Biochemist: The target is an NTP-binding protein from Gammaproteobacteria, and the binder is a nanobody. Residue numbers simply count along each chain.
Target sequence: MNGQFRAFEVRRNDPQTIAVVGDIDVHSVLLARREGEALLCEMEKACEVDLIDLGQAGSVVMSMLLCWMRLANAKSVELSIVNAPQRFSELCRASGLDRVLFGKRR
Starting nanobody sequence: QVQLQESGGGLVQPGGSLRLSCAASGSIYSILRSGWYRQTPGNQRELVATINSEGRLNYADSLKGRFTISRENAENTVYLQMNSLKPEDTAIYYCKYVIINTLGNTRLYWGQGTQVTVSS
Every structure and every effect on binding discussed here is a computer prediction, not a measurement.

Biochemist: With the starting nanobody as the baseline, what happens to binding in the mutant with valine in place of Thr106, in CDR3?

Structural biologist: It likely goes down, and by a large margin. In the baseline, Thr106 rests against the target's Val82 and pairs backbone to backbone with the target's Asn83. With valine, the model no longer settles on a reliable placement of the binder. Valine is about the same size but lacks the hydroxyl, so that group may matter, although the listed contacts don't show how. The baseline stays as it was.

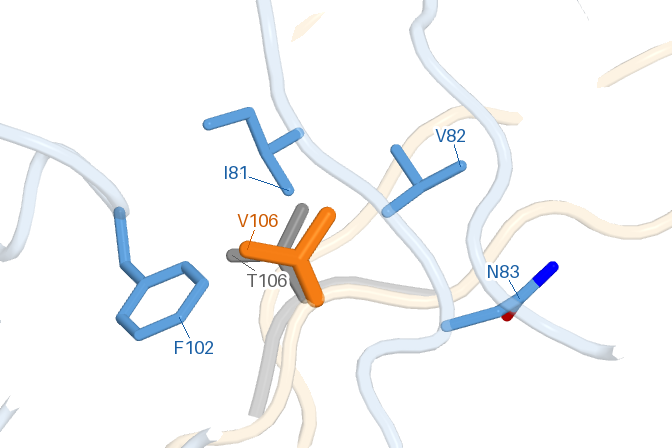
Close-up of valine in place of Thr106, with the old side chain gray, the new one orange and the target's Ile81, Val82, Asn83 and Phe102 blue. These views use one predicted model apiece and draw its polar contacts as dashes; the text follows the consensus of the predictions, so the two can differ.

Biochemist: Is the mutant with glycine in place of Leu108, also in CDR3, expected to keep, gain or lose binding to the target?

Structural biologist: It is likely to lose binding, again heavily. Leu108 lies against the target's Glu48 and Val82, and its backbone hydrogen-bonds to the target's Asn83. The glycine mutant has no dependable modelled pose. Glycine has no side chain to cover Val82, which probably accounts for much of the loss. The baseline is unchanged.

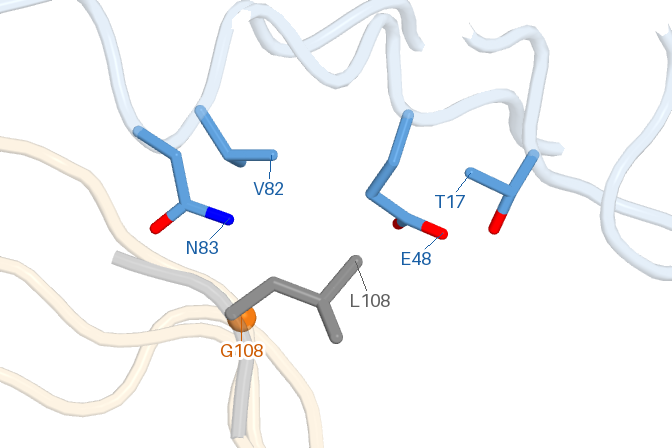
Close-up of glycine in place of Leu108, laid onto the earlier design's pose, with the target's Thr17, Glu48, Val82 and Asn83.

Biochemist: How would you describe the impact on binding of glutamate in place of Asn58, in CDR2?

Structural biologist: Positive, most likely, and clearly so. Asn58 only leans on the target's Lys45. Glu58 keeps that contact and adds a hydrogen bond to the target's Gln16. A negative charge plausibly suits the surroundings of Lys45, though no salt bridge is modelled between them. Elsewhere, the binder's Arg33 gains a hydrogen bond to Gln16 but loses its salt bridge with the target's Glu78, and Tyr29 loses its hydrogen bond to the target's Arg106. This substitution is carried forward into a new baseline.

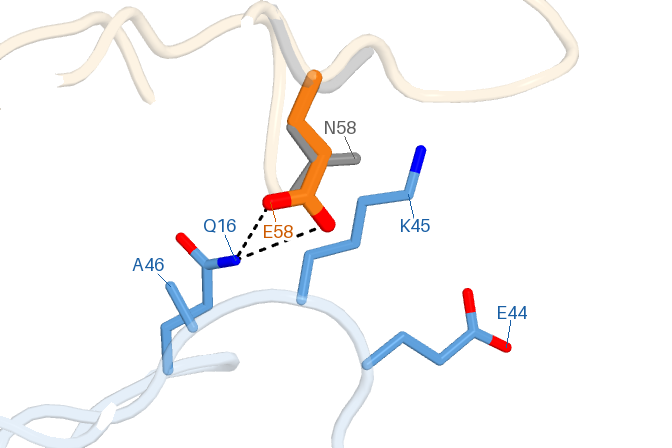
Close-up of glutamate in place of Asn58, with the target's Gln16, Glu44, Lys45 and Ala46.

Biochemist: On that new baseline, does glycine in place of Leu108 weaken or strengthen the grip of this binder on the target?

Structural biologist: It weakens it, by a large predicted margin. Leu108 still has the same partners, Glu48, Val82 and Asn83, and the glycine mutant still gives no trustworthy pose. Glu58 does not appear to compensate for the missing leucine side chain. The baseline keeps Leu108.

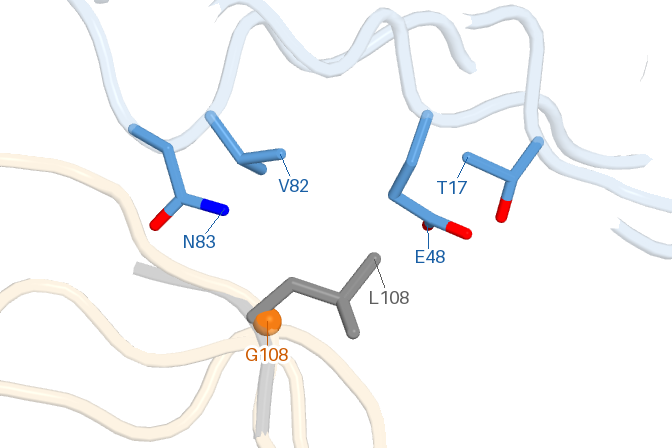
Close-up of glycine in place of Leu108 on the newer baseline, laid onto the earlier design's pose, with the target's Thr17, Glu48, Val82 and Asn83.

Biochemist: For the mutant with tyrosine in place of Asn52, in CDR2, what is the direction of any change in binding?

Structural biologist: Downward: binding is predicted to deteriorate, though not to collapse. Asn52 hydrogen-bonds to the target's Glu78, whereas Tyr52 sits against the target's Ala46 instead. Arg33 shifts too, regaining a salt bridge with Glu78 and adding contacts with Glu48 and Ser80, while losing its hydrogen bond to Gln16. The likely reading is that a bulky aromatic ring is a poor exchange for a small polar side chain here, even with Arg33's new contacts. The substitution is dropped.

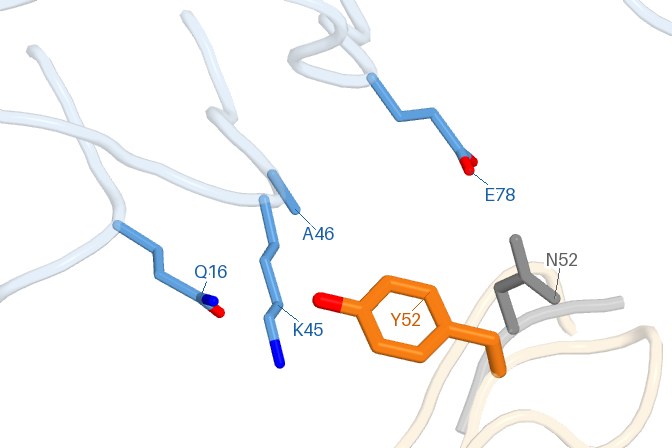
Close-up of tyrosine in place of Asn52, with the target's Gln16, Lys45, Ala46 and Glu78.

Biochemist: What happens to binding in the mutant with asparagine in place of Lys96, in CDR3?

Structural biologist: It likely falls a long way. Lys96 forms salt bridges with the target's Asp14 and Glu48 and a hydrogen bond to the target's Thr17. Asparagine is uncharged and cannot replace those salt bridges, which probably explains why the model finds no convincing pose. Lys96 stays in the baseline.

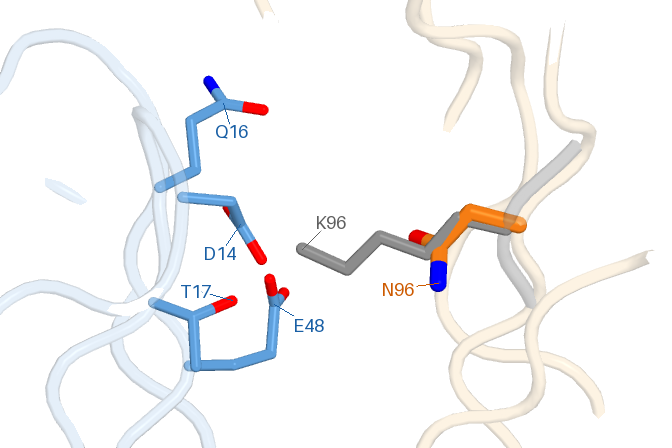
Close-up of asparagine in place of Lys96, laid onto the earlier design's pose, with the target's Asp14, Gln16, Thr17 and Glu48.

Biochemist: Take a double mutant, with valine in place of Leu32 in CDR1 and serine in place of Val98 in CDR3. Is it expected to keep, gain or lose binding?

Structural biologist: It is likely to keep it, with little change either way. Leu32 merely grazes the target's Ser80, and Val32 grazes Ser80 and Glu78. Val98 leans on the target's Glu48, while Ser98 only brushes Glu48 and Val82. Arg33 loses its hydrogen bond to Gln16 and its salt bridge with Glu48, and the backbone of the binder's Leu57 gains a hydrogen bond to Lys45. The contacts don't say why these changes balance out. Neither substitution is carried forward.

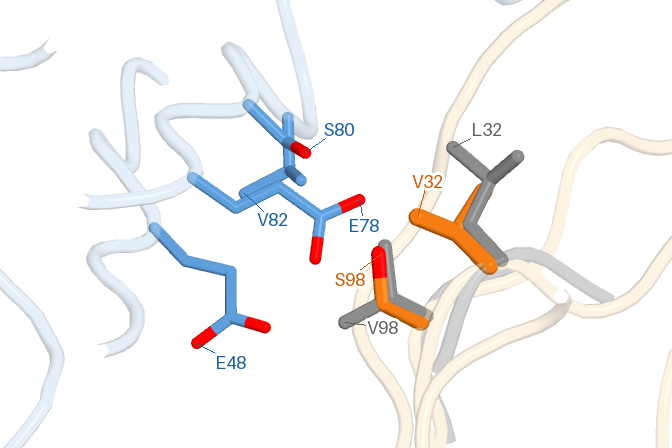
Close-up of serine in place of Val98 and valine in place of Leu32, with the target's Glu48, Glu78, Ser80 and Val82.

Biochemist: How would you describe the impact of alanine in place of Val98 alone?

Structural biologist: Negative, most likely, and strongly so. Val98's contact with Glu48 gives way to a model with no reliable pose. Loss of side-chain bulk is a tempting explanation, but serine is also small and was tolerated alongside Val32. The contacts leave that difference unexplained. Val98 remains.

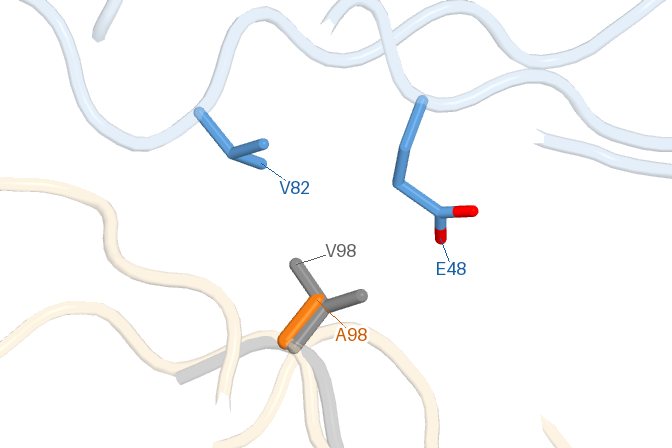
Close-up of alanine in place of Val98, with the target's Glu48 and Val82.

Biochemist: Now a double mutant with serine in place of Arg33, in CDR1, and tyrosine in place of Val98. Does it weaken or strengthen the grip?

Structural biologist: It weakens it severely, by prediction. Arg33 hydrogen-bonds to Gln16, lies against Ala46 and forms a salt bridge with Glu48, all on the target, while Val98 also touches Glu48. No dependable pose survives the pair of changes. Serine removes Arg33's positive charge and tyrosine adds bulk at position 98, so either could be responsible. The baseline keeps both original residues.

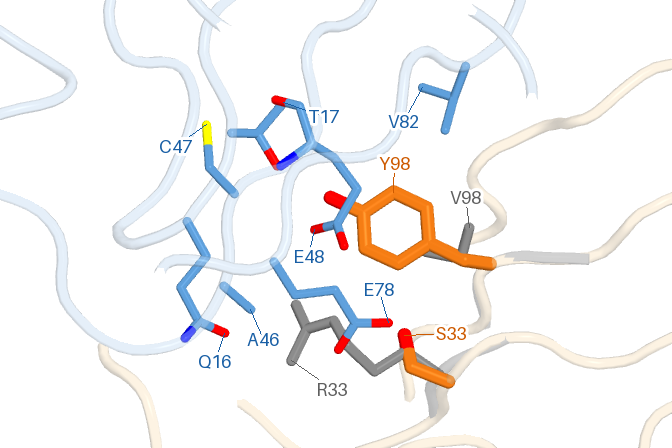
Close-up of tyrosine in place of Val98 and serine in place of Arg33, laid onto the earlier design's pose, with the target's Gln16, Thr17, Ala46, Cys47, Glu48, Glu78 and Val82.

Biochemist: For the mutant with tyrosine in place of Asn105, in CDR3, which way does binding move?

Structural biologist: Upward: binding is predicted to improve plainly. Neither Asn105 nor Tyr105 holds a steady contact with the target. The one recorded gain is elsewhere, where the binder's framework residue Leu47 comes to rest on the target's Pro15. An indirect effect is possible, but the contacts don't establish one. Tyr105 joins Glu58 in the new baseline.

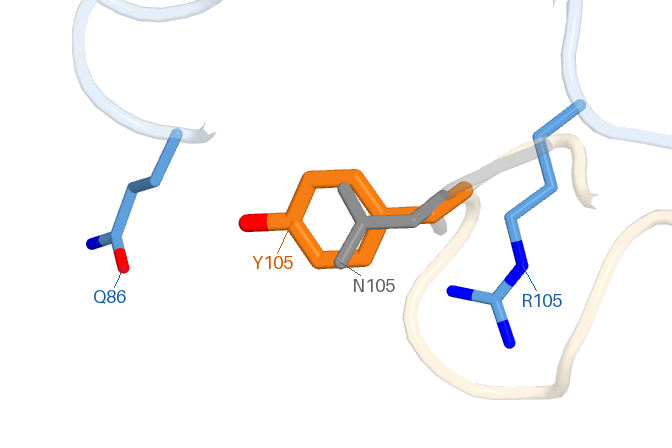
Close-up of tyrosine in place of Asn105, with the target's Gln86 and Arg105.

Biochemist: What happens to binding with glutamate in place of Leu108?

Structural biologist: It likely drops sharply, with no credible pose in the model. Leu108's nonpolar contact with Val82 is poorly matched by a charged side chain, and glutamate would also bring a negative charge near the target's Glu48. Leu108 stays.

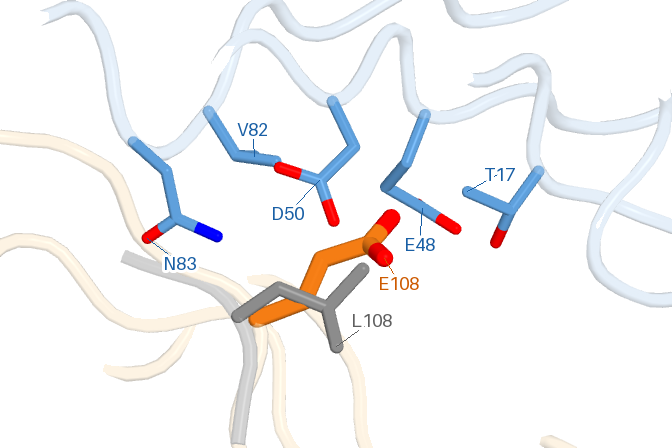
Close-up of glutamate in place of Leu108, laid onto the earlier design's pose, with the target's Thr17, Glu48, Asp50, Val82 and Asn83.

Biochemist: Consider two neighbouring CDR1 substitutions together: glycine in place of Ser30 and valine in place of Ile31. Is binding expected to be kept, gained or lost?

Structural biologist: A gain is likely, and a plain one. None of the four side chains involved, old or new, has a steady contact with the target, and the contact between Leu47 and Pro15 disappears again. The interface therefore doesn't explain the improvement, and the two changes can't be credited separately. Both are carried forward, so the baseline now has Gly30, Val31, Glu58 and Tyr105.

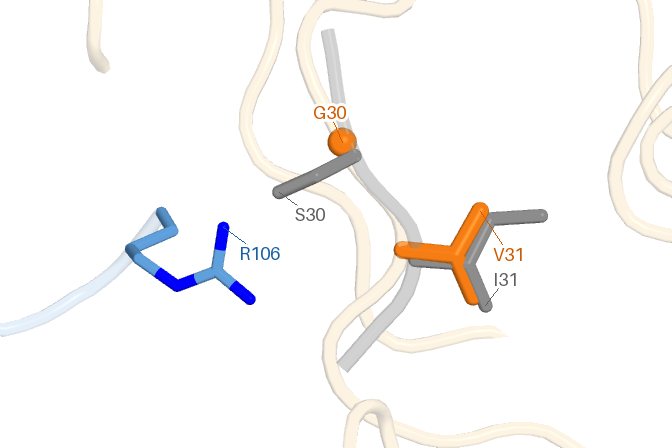
Close-up of glycine in place of Ser30 and valine in place of Ile31, with the target's Arg106.

Biochemist: What is the impact of arginine in place of Gly30?

Structural biologist: Negligible, most likely. Gly30 has no steady target contact, and Arg30 only skims the target's Lys104. Both side chains are positively charged, so there is little reason to expect a useful attraction. The baseline keeps Gly30.

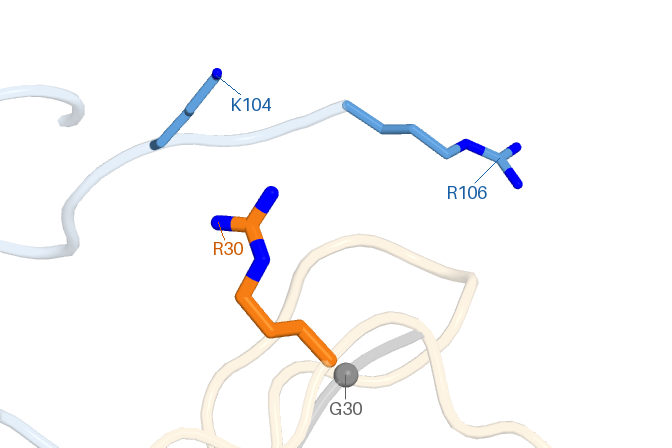
Close-up of arginine in place of Gly30, with the target's Lys104 and Arg106.

Biochemist: And tryptophan in place of Gly30 together with asparagine in place of Arg107, in CDR3: a weaker or stronger grip?

Structural biologist: Much weaker, according to the model, which offers no firm pose. Arg107 rests against the target's Asn83, and the shorter asparagine may not preserve that contact. Tryptophan's bulk at position 30 could equally be at fault, so the cause stays open. Both substitutions are dropped.

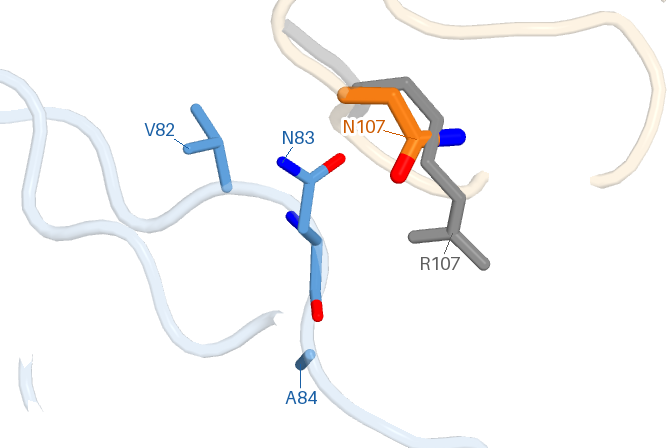
Close-up of asparagine in place of Arg107, laid onto the earlier design's pose, with the target's Val82, Asn83 and Ala84.

Biochemist: For lysine in place of Leu108, what is the direction of any change?

Structural biologist: Steeply downward, by prediction, and the pose is again unreliable. Lysine's charge is opposite to that of the neighbouring Glu48, yet that doesn't rescue binding. This fits the view that the position needs a nonpolar side chain against Val82. The baseline is unchanged.

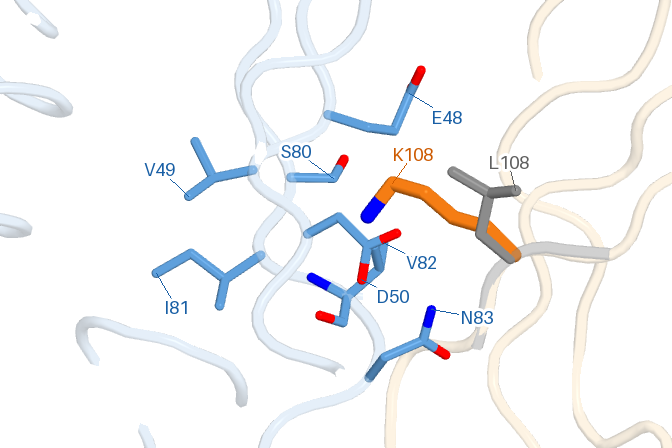
Close-up of lysine in place of Leu108, laid onto the earlier design's pose, with the target's Glu48, Val49, Asp50, Ser80, Ile81, Val82 and Asn83.

Biochemist: What happens to binding with phenylalanine in place of Tyr29, in CDR1?

Structural biologist: It likely stays put. Tyr29 rests on the target's Arg106, while Phe29 makes no steady contact, so that interaction probably contributes little. With no predicted gain, Tyr29 is retained.

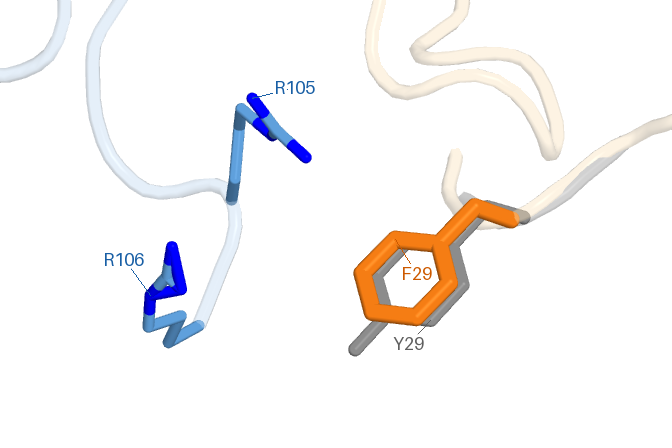
Close-up of phenylalanine in place of Tyr29, with the target's Arg105 and Arg106.

Biochemist: Finally, is a double mutant with lysine in place of both Arg33 and Leu108 expected to keep, gain or lose binding?

Structural biologist: It is likely to lose a great deal, with no settled pose. Arg33's contacts with Gln16, Ala46 and Glu48 and Leu108's with Glu48, Val82 and Asn83 are all put at risk. Lysine at 108 alone is already predicted to be this damaging, so the effect of lysine at 33 can't be judged. Neither change is kept.

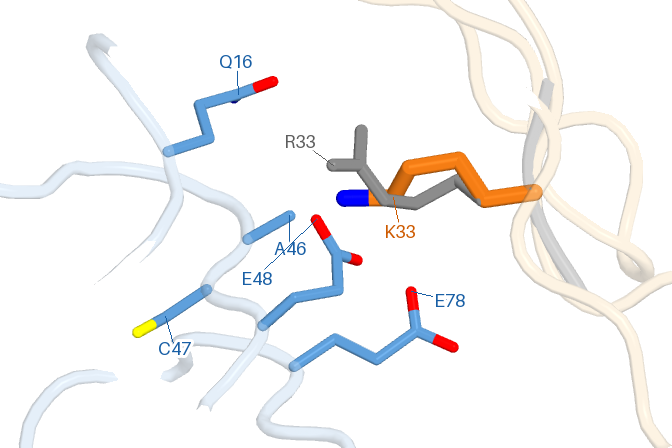
Close-up of lysine in place of Arg33, laid onto the earlier design's pose, with the target's Gln16, Ala46, Cys47, Glu48 and Glu78.

Biochemist: Which design stands at the end?

Structural biologist: The baseline with Gly30, Val31, Glu58 and Tyr105, which is predicted to bind far better than the starting nanobody.
Final nanobody sequence: QVQLQESGGGLVQPGGSLRLSCAASGSIYGVLRSGWYRQTPGNQRELVATINSEGRLEYADSLKGRFTISRENAENTVYLQMNSLKPEDTAIYYCKYVIINTLGYTRLYWGQGTQVTVSS

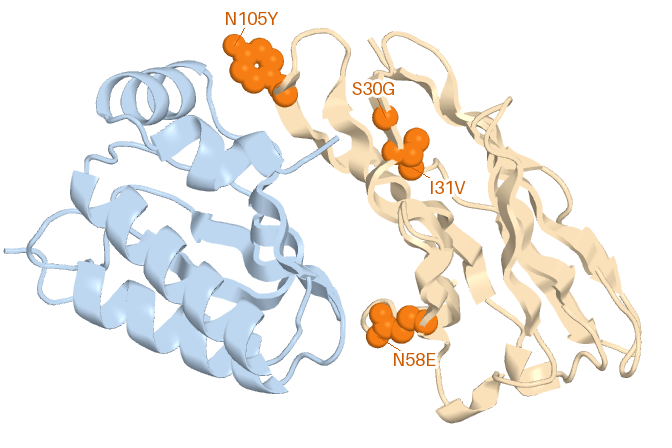
The whole final complex, with the target pale blue, the binder pale orange and the side chains that differ from the start shown as orange spheres.

Biochemist: So what does this target want from a binder?

Structural biologist: The predictions favor a CDR3 that supplies both charge and a nonpolar anchor. Position 96 calls for a positive side chain facing the target's Asp14 and Glu48; neutral asparagine fails there. Position 108 wants leucine against Val82, since glycine, glutamate and lysine all fail. Threonine is favored at 106, where even the similar valine is predicted to be costly.

In CDR2, glutamate at 58 suits Lys45 and Gln16, and a small polar asparagine at 52 serves Glu78 better than tyrosine does. In CDR1, Arg33 has well-placed partners, but its replacements were only tested alongside other changes, so its importance is inferred. The same caution applies to Arg107.

Valine is the safe choice at 98: alanine is predicted to fail, serine passes alongside Val32, and tyrosine was tried only with Arg33 replaced. Position 29 tolerates phenylalanine, and position 30 tolerates arginine. The gains from Tyr105 and from the Gly30 and Val31 pair are worth keeping, but they come without a contact-based explanation. Above all, the predictions advise against removing the charge at 96 or the nonpolar side chain at 108.